The target was a DUF7455 domain-containing protein from Actinomycetes, or possibly one domain of that protein. Its binding site combined a cysteine-containing loop, short strands and one face of a helix. The binder was a 123-residue nanobody, numbered here sequentially along its chain. All structures, and all gains, losses and ties in binding, were computed rather than measured.

Target sequence: MTTTASPDLTASALTAADRCDACGAQGYVRVLMDAGELIFCAHHARKHAETIDRVATHVHDETSKLYEPESAEA

Starting nanobody: QVQLVESGGGLVQAGGSLRLSCAASGSISSDNRMGWYRQAPGKERELVAAISSGGSTNYADSVKGRFTISRDNAKNTVYLQMNSLKPEDTAVYYCNFLDIERRLLFGSRIDYWGKGTPVTVSS

Co-folded model of the target and the binder:
């Protein structure tokens, strides 16, 4: 199936190049809307959460990456 | 709802400097992005520099090292310091303002644009 899947909610994994539209920090949340998309850092995703919840057709949330274990060495 | 007032354009000799200002007023939310685009005769409008309300900056490659964008959040004013100007920097410079909450609410890009301020760099 190459052409007809439901919207590919994982097709655009967020990278360091994906910047928060509000502040420019690394993006961790992609908000899909009928007319386009916005990317937010965790802070601004929470700040606008009520509006996002009302208007988004889909939310791709990678903020769990902020809580991944970090090595003290490195 | 948002008004943009640009200033600082004009005529300058190559190697000179200009500082553009753009003040935004009206219904301004705390999360926004301001910046400068330019359009030279016969060319497409292009991004020059942008700065978010949080202070993160982005520059076109052609102006890196010569132009510096900054902002005063208390005044909702963005500044573009243009140094080492070249004839190819000649263009009309437009202030751009993007409000994040309005973009979310209306589902389309609701950009506000200034009238443009002409910059001419003579050789």
């Amino acid at each position: 199936m190459t052409t007809t899947a439901s919207p590919d909610l994982t097709a655009s994994a967020l990278t360091a190049a994906d910047r928060c539209d509000a502040c420019g920090a690394q993006g961790y949340v992609r908000v899909l809307m009928d007319a386009g998309e916005l990317i937010f850092c965790a802070h601004h995703a929470r700040k606008h959460a009520e509006t996002i919840d009302r208007v988004a057709t889909h939310v791709h949330d990678e903020t769990s990456k902020l809580y991944e274990p970090e090595s003290a060495e490195a | 709802q948002v008004q943009l007032v640009e200033s600082g354009g004009g005529l300058v000799q190559a190697g000179g400097s200009l500082r553009l200002s753009c003040a935004a007023s009206g219904s301004i939310s705390s999360d926004n992005r301001m910046g400068w685009y330019r359009q030279a005769p016969g060319k497409e409008r292009e991004l020059v520099a942008a700065i978010s309300s949080g202070g993160s900056t982005n520059y076109a490659d052609s102006v890196k090292g010569r132009f510096t964008i900054s902002r005063d959040n208390a005044k909702n004013t963005v500044y573009l310091q243009m140094n080492s100007l070249k004839p190819e920097d000649t263009a009309v410079y437009y202030c751009n303002f993007l409000d994040i909450e309005r973009r979310l609410l209306f589902g389309s890009r609701i950009d506000y644009w200034g009238k443009g301020t002409p910059v001419t760099v003579s050789s």

On the target, the loop ran from C20 to A25, the strands carried M33, L38 and F40, and the helix presented H43, H44, K47, H48 and T51. The nanobody's CDR1 and CDR2 initially met the loop, with CDR1 also reaching the helix, while CDR3 lay across strands and helix. Each candidate was made from the best design so far, called the parent, and compared with it.

The first candidate, carrying G54D, S56I, L98R and F106Y, behaved in the predictions as an improved binder. In CDR2, G54 had only grazed the target, whereas D54 hydrogen-bonded to target H43 and H44 and formed a salt bridge with K47. I56 traded the serine's contact with target G24 for packing against C23 and H44. In CDR3, R98 paired with target D21, while position 106 still made no lasting contact. The pose shifted, settling binder R33 against the target loop and costing binder S30 and D31 their hydrogen bonds to K47 and H44, respectively. Complementary charges plausibly helped, although no substitution was isolated. This candidate became the parent.

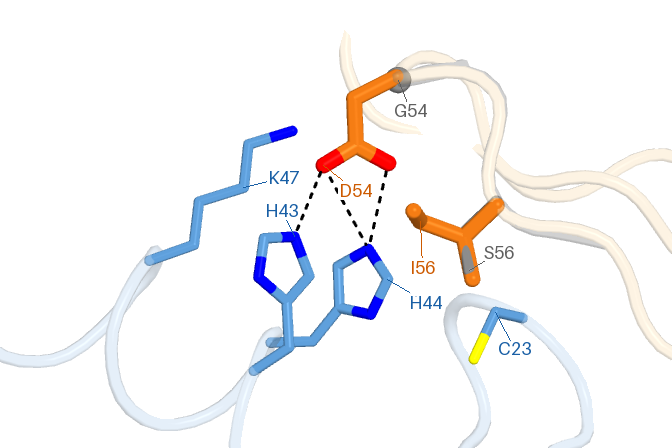
G54D and S56I near target C23, H43, H44 and K47, with the old binder laid onto the new pose, old side chains gray, new ones orange and target residues blue. Each close-up shows one of several predicted models, with close polar atoms joined by dashes; the text counts only contacts that most of the models share.

Together, R33K, S52R, L104I and G107D seemed to diminish predicted affinity sharply, and no reliable complex emerged. In the parent, binder R33 had hydrogen-bonded to the backbone of target C20, and S52 had rested on C23. In CDR3, L104 had packed against target L38, F40, H48 and T51, and G107 had brushed A35. With so much altered, the cause could not be assigned.

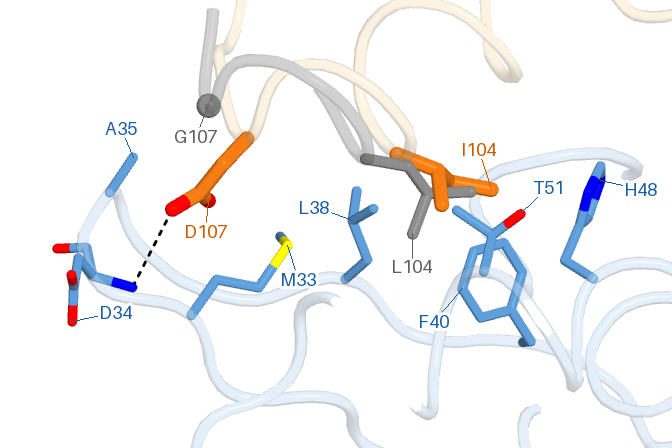
L104I and G107D beside target A35, L38, F40, H48 and T51.

When D31W, S52W, L104Y and G107L were applied, modelled binding went far down, again without a trustworthy pose. The set removed the salt bridge between CDR1 residue D31 and target K47 and enlarged every side chain it changed. Crowding was a reasonable inference, though it could not be localized.

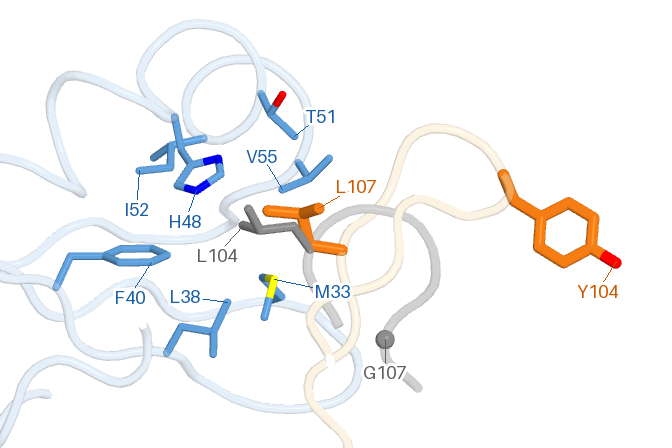
L104Y and G107L laid onto the parent's pose, near target M33, L38, F40, H48 and T51.

Variant S108K was predicted to be a compromised binder, and its placement became uncertain. This CDR3 serine had made no persistent contact with the target, so the contacts did not explain the loss.

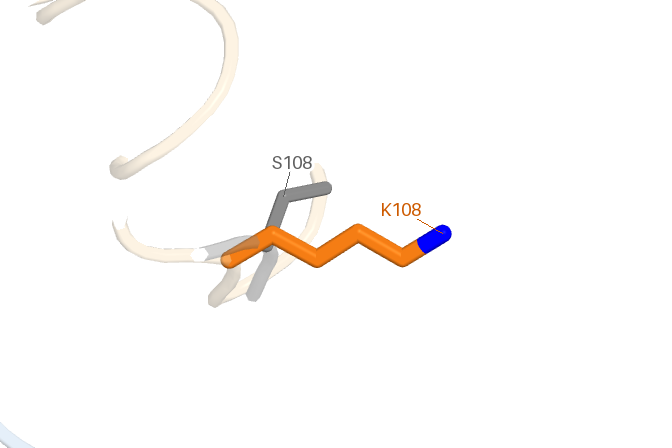
S108K, with no target residue close enough to be drawn.

The combination of D31R, N58R, I100L and R103M seemed to leave computed affinity intact. R31 gave up the salt bridge to target K47 but hydrogen-bonded to H48 and T51. In CDR2, R58 added a hydrogen bond to the backbone of target G24, at the price of approaching the like-charged R19. In CDR3, L100 kept target A22 and F40 and exchanged D21 for H48, while M103 kept L38, gained D21 and lost M33 and E37. Binder R109 gained a salt bridge to target D21, as binder R33 and S52 lost loop contacts. Gains and losses may have cancelled, and the parent was retained.

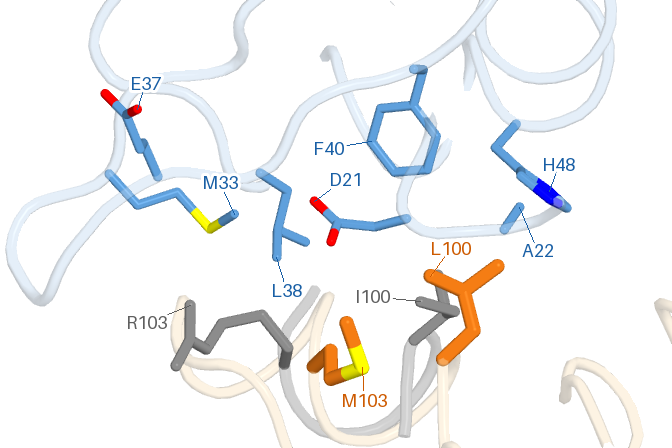
I100L and R103M among target D21, A22, M33, E37, L38, F40 and H48.

With D31Y alone, predicted binding fell steeply and no convincing pose remained. The aspartate had paired with target K47 and packed on H48. Since the arginine-bearing candidate had survived without that charge pair, the rigid aromatic ring seemed a likelier problem than the lost charge alone.

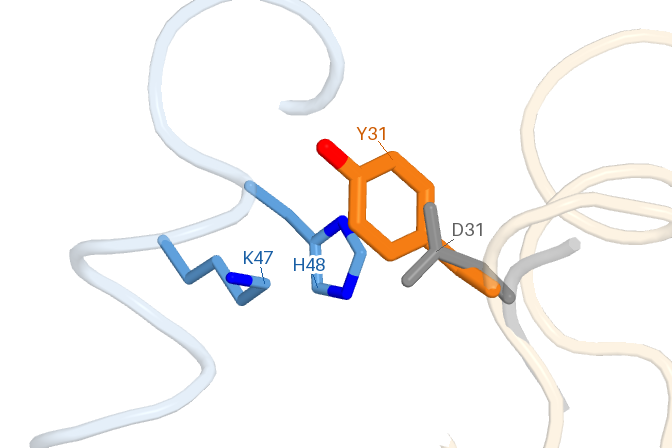
D31Y beside target K47 and H48.

Variant L104R behaved as a severely compromised binder in the model, which could not place it reliably. The leucine had occupied a largely nonpolar patch formed by target L38, F40, H48 and T51. Burying a charged group there, with no acidic partner to replace its water, was probably costly.

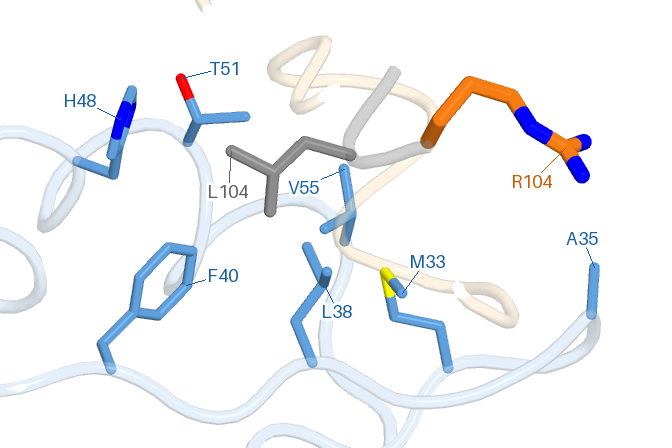
L104R laid onto the parent's pose, near target M33, L38, F40, H48 and T51.

I56F appeared to leave predicted affinity unchanged. The phenylalanine preserved this CDR2 position's packing on target C23 and H44 and extended it to H43. There was evidently room for a ring, but the added contact brought no clear benefit, and isoleucine stayed.

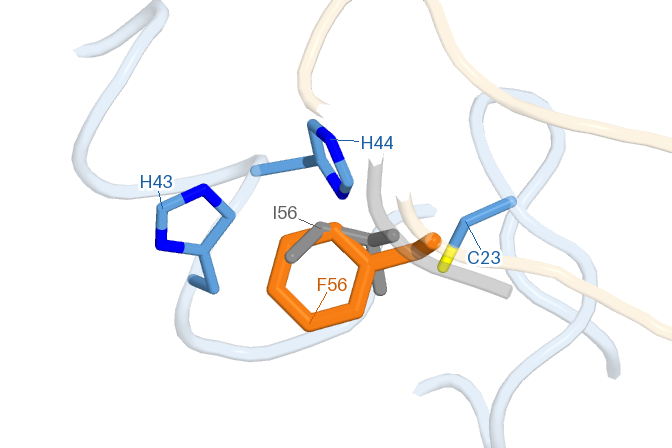
I56F against target C23, H43 and H44.

Applying D31H and A50K sent computed binding far down and left the complex poorly defined. Histidine placed another ring where binder D31 had met target K47 and H48. Lysine introduced a long, charged chain where A50, in CDR2, had only skimmed target C23. Either could have been responsible.

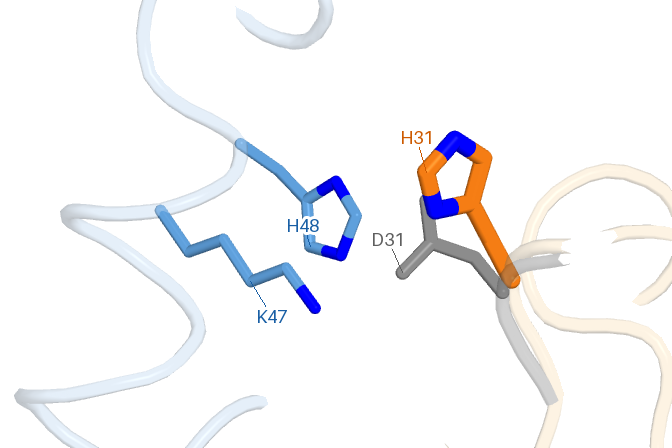
D31H laid onto the parent's pose, beside target K47 and H48.

Variant R103A emerged from the calculation as a greatly improved binder. The arginine had packed on target M33 and L38 and hydrogen-bonded to the backbone of E37, whereas alanine retained only L38. Elsewhere in CDR3, G107 gained a backbone-to-backbone hydrogen bond with target G36, I100 gained packing on H48, and R98 packed on D21 while I110 left it. Removing a long side chain apparently let the loop seat better, which outweighed the contacts surrendered. This candidate became the parent.

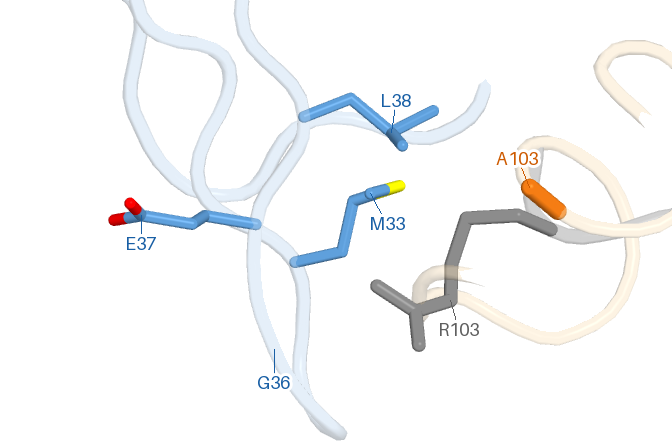
R103A near target M33, G36, E37 and L38.

A103V seemed to diminish modelled affinity drastically, leaving no dependable pose. Alanine had packed on target L38. Size alone could not explain the result, because the longer arginine and methionine had both been accommodated. Valine branches immediately beside the backbone, which may have crowded L38 or disfavored the CDR3 conformation.

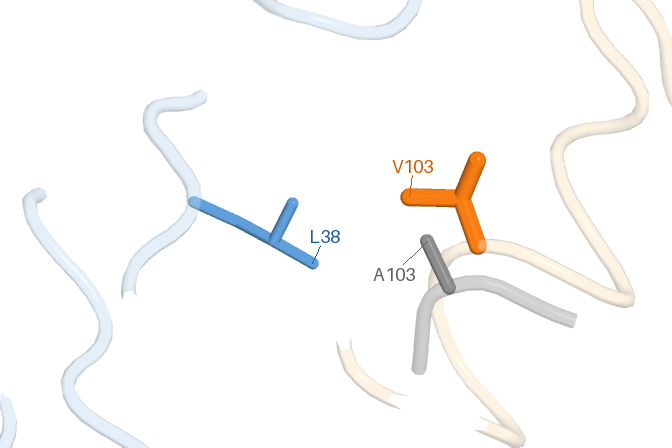
A103V beside target L38.

When D31Q and L104W were introduced, predicted binding stayed flat. Q31 hydrogen-bonded to target K47, replacing the aspartate's salt bridge there and its hydrogen bond to H48. W104 kept the leucine's partners and also reached target M33, I52 and V55, but binder I100 lost its packing on A22, F40 and H48. The larger ring may have won surface at its neighbor's expense. The parent was kept.

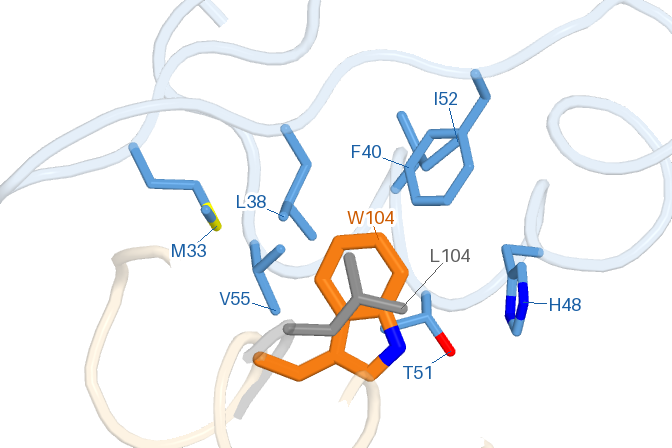
L104W among target M33, L38, F40, H48, T51, I52 and V55.

The variant with L105R and D111E behaved as an improved binder in the predictions. Neither CDR3 position touched the target consistently, before or after. Packing on target D21 passed from binder R98 to binder R33, too small a change to explain the gain. Both substitutions were carried forward into the new parent.

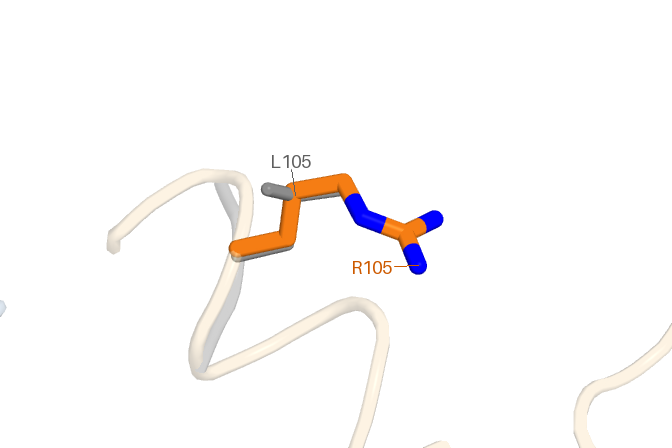
L105R, with no target residue close enough to be drawn.

S52R on its own seemed to cut predicted affinity heavily, and no credible complex was found. The small CDR2 serine had sat directly against target C23. Arginine probably could not fit there, consistent with the earlier losses in candidates bearing arginine or tryptophan at this position.

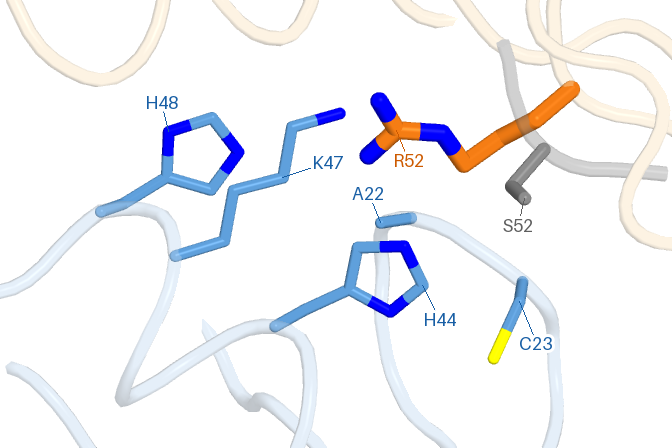
S52R near target A22, C23, H44, K47 and H48.

With D54Q and R109Y applied, computed binding dropped a long way and the pose became unreliable. Binder D54 had engaged target H43, H44 and K47, while R109, in CDR3, had paired with D21 and packed on L38. The substitutions thus removed charge pairs on both the helix and the loop, a plausible cause, though their shares could not be separated.

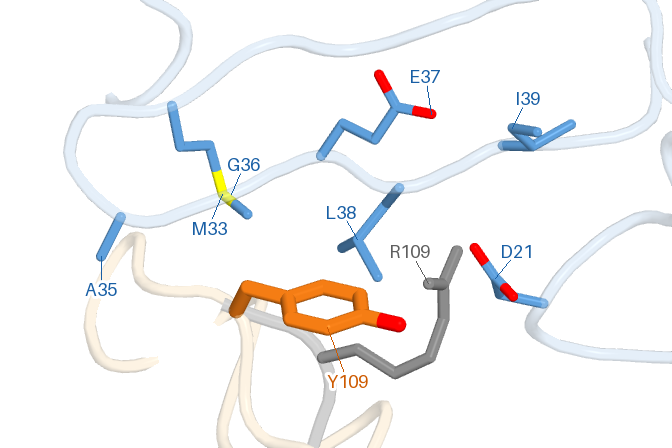
R109Y near target D21, A35, G36, E37 and L38.

Variant S53V was predicted to be equivalent to the parent. Serine and valine alike made only glancing contact with target K47, suggesting that little depended on this CDR2 side chain. The substitution was not retained.

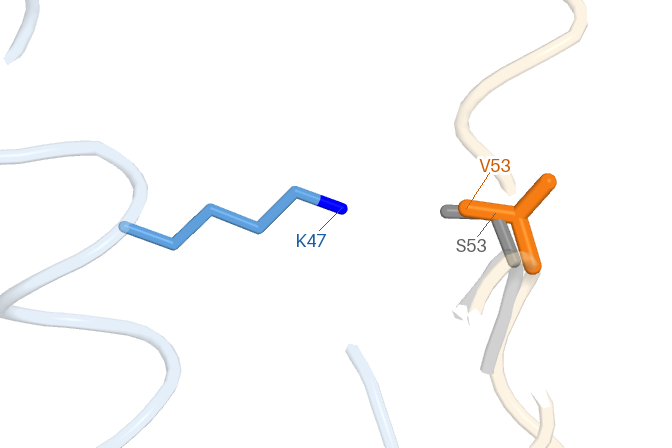
S53V beside target K47.

The best design overall carried G54D, S56I, L98R, R103A, L105R, F106Y and D111E. It had a confidently modelled interface and was predicted to bind far better than the starting nanobody.

Final nanobody: QVQLVESGGGLVQAGGSLRLSCAASGSISSDNRMGWYRQAPGKERELVAAISSDGITNYADSVKGRFTISRDNAKNTVYLQMNSLKPEDTAVYYCNFRDIERALRYGSRIEYWGKGTPVTVSS

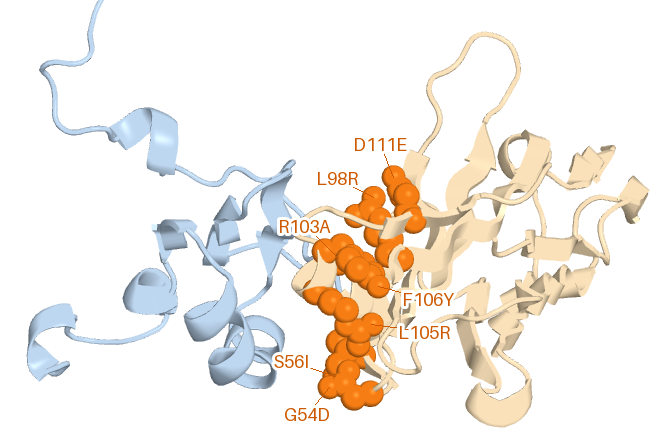
The whole final complex, with the target pale blue, the binder pale orange and side chains that differ from the start shown as orange spheres.

For this target, the predictions favored complementary charges around a nonpolar core. Binder D54 faced target H43, H44 and K47, while R98 and R109 paired with target D21 and R33 held the adjoining loop. Binder I100 and L104 covered the patch around target F40 and H48, where tryptophan at 104 was tolerated in combination but arginine was not. Isoleucine or phenylalanine suited binder position 56, against target C23 and H44. Small residues were favored at the close approaches: serine at 52, alanine at 103, and the native glycine at 107, whose backbone bonded to target A35 and G36. Position 31 accepted aspartate or, in combinations, a flexible polar chain. The predictions argued against rings at 31, bulk at 52, valine at 103, lysine at 108 and removing the charges at 54 and 109 together, and they did not reward added contacts for their own sake.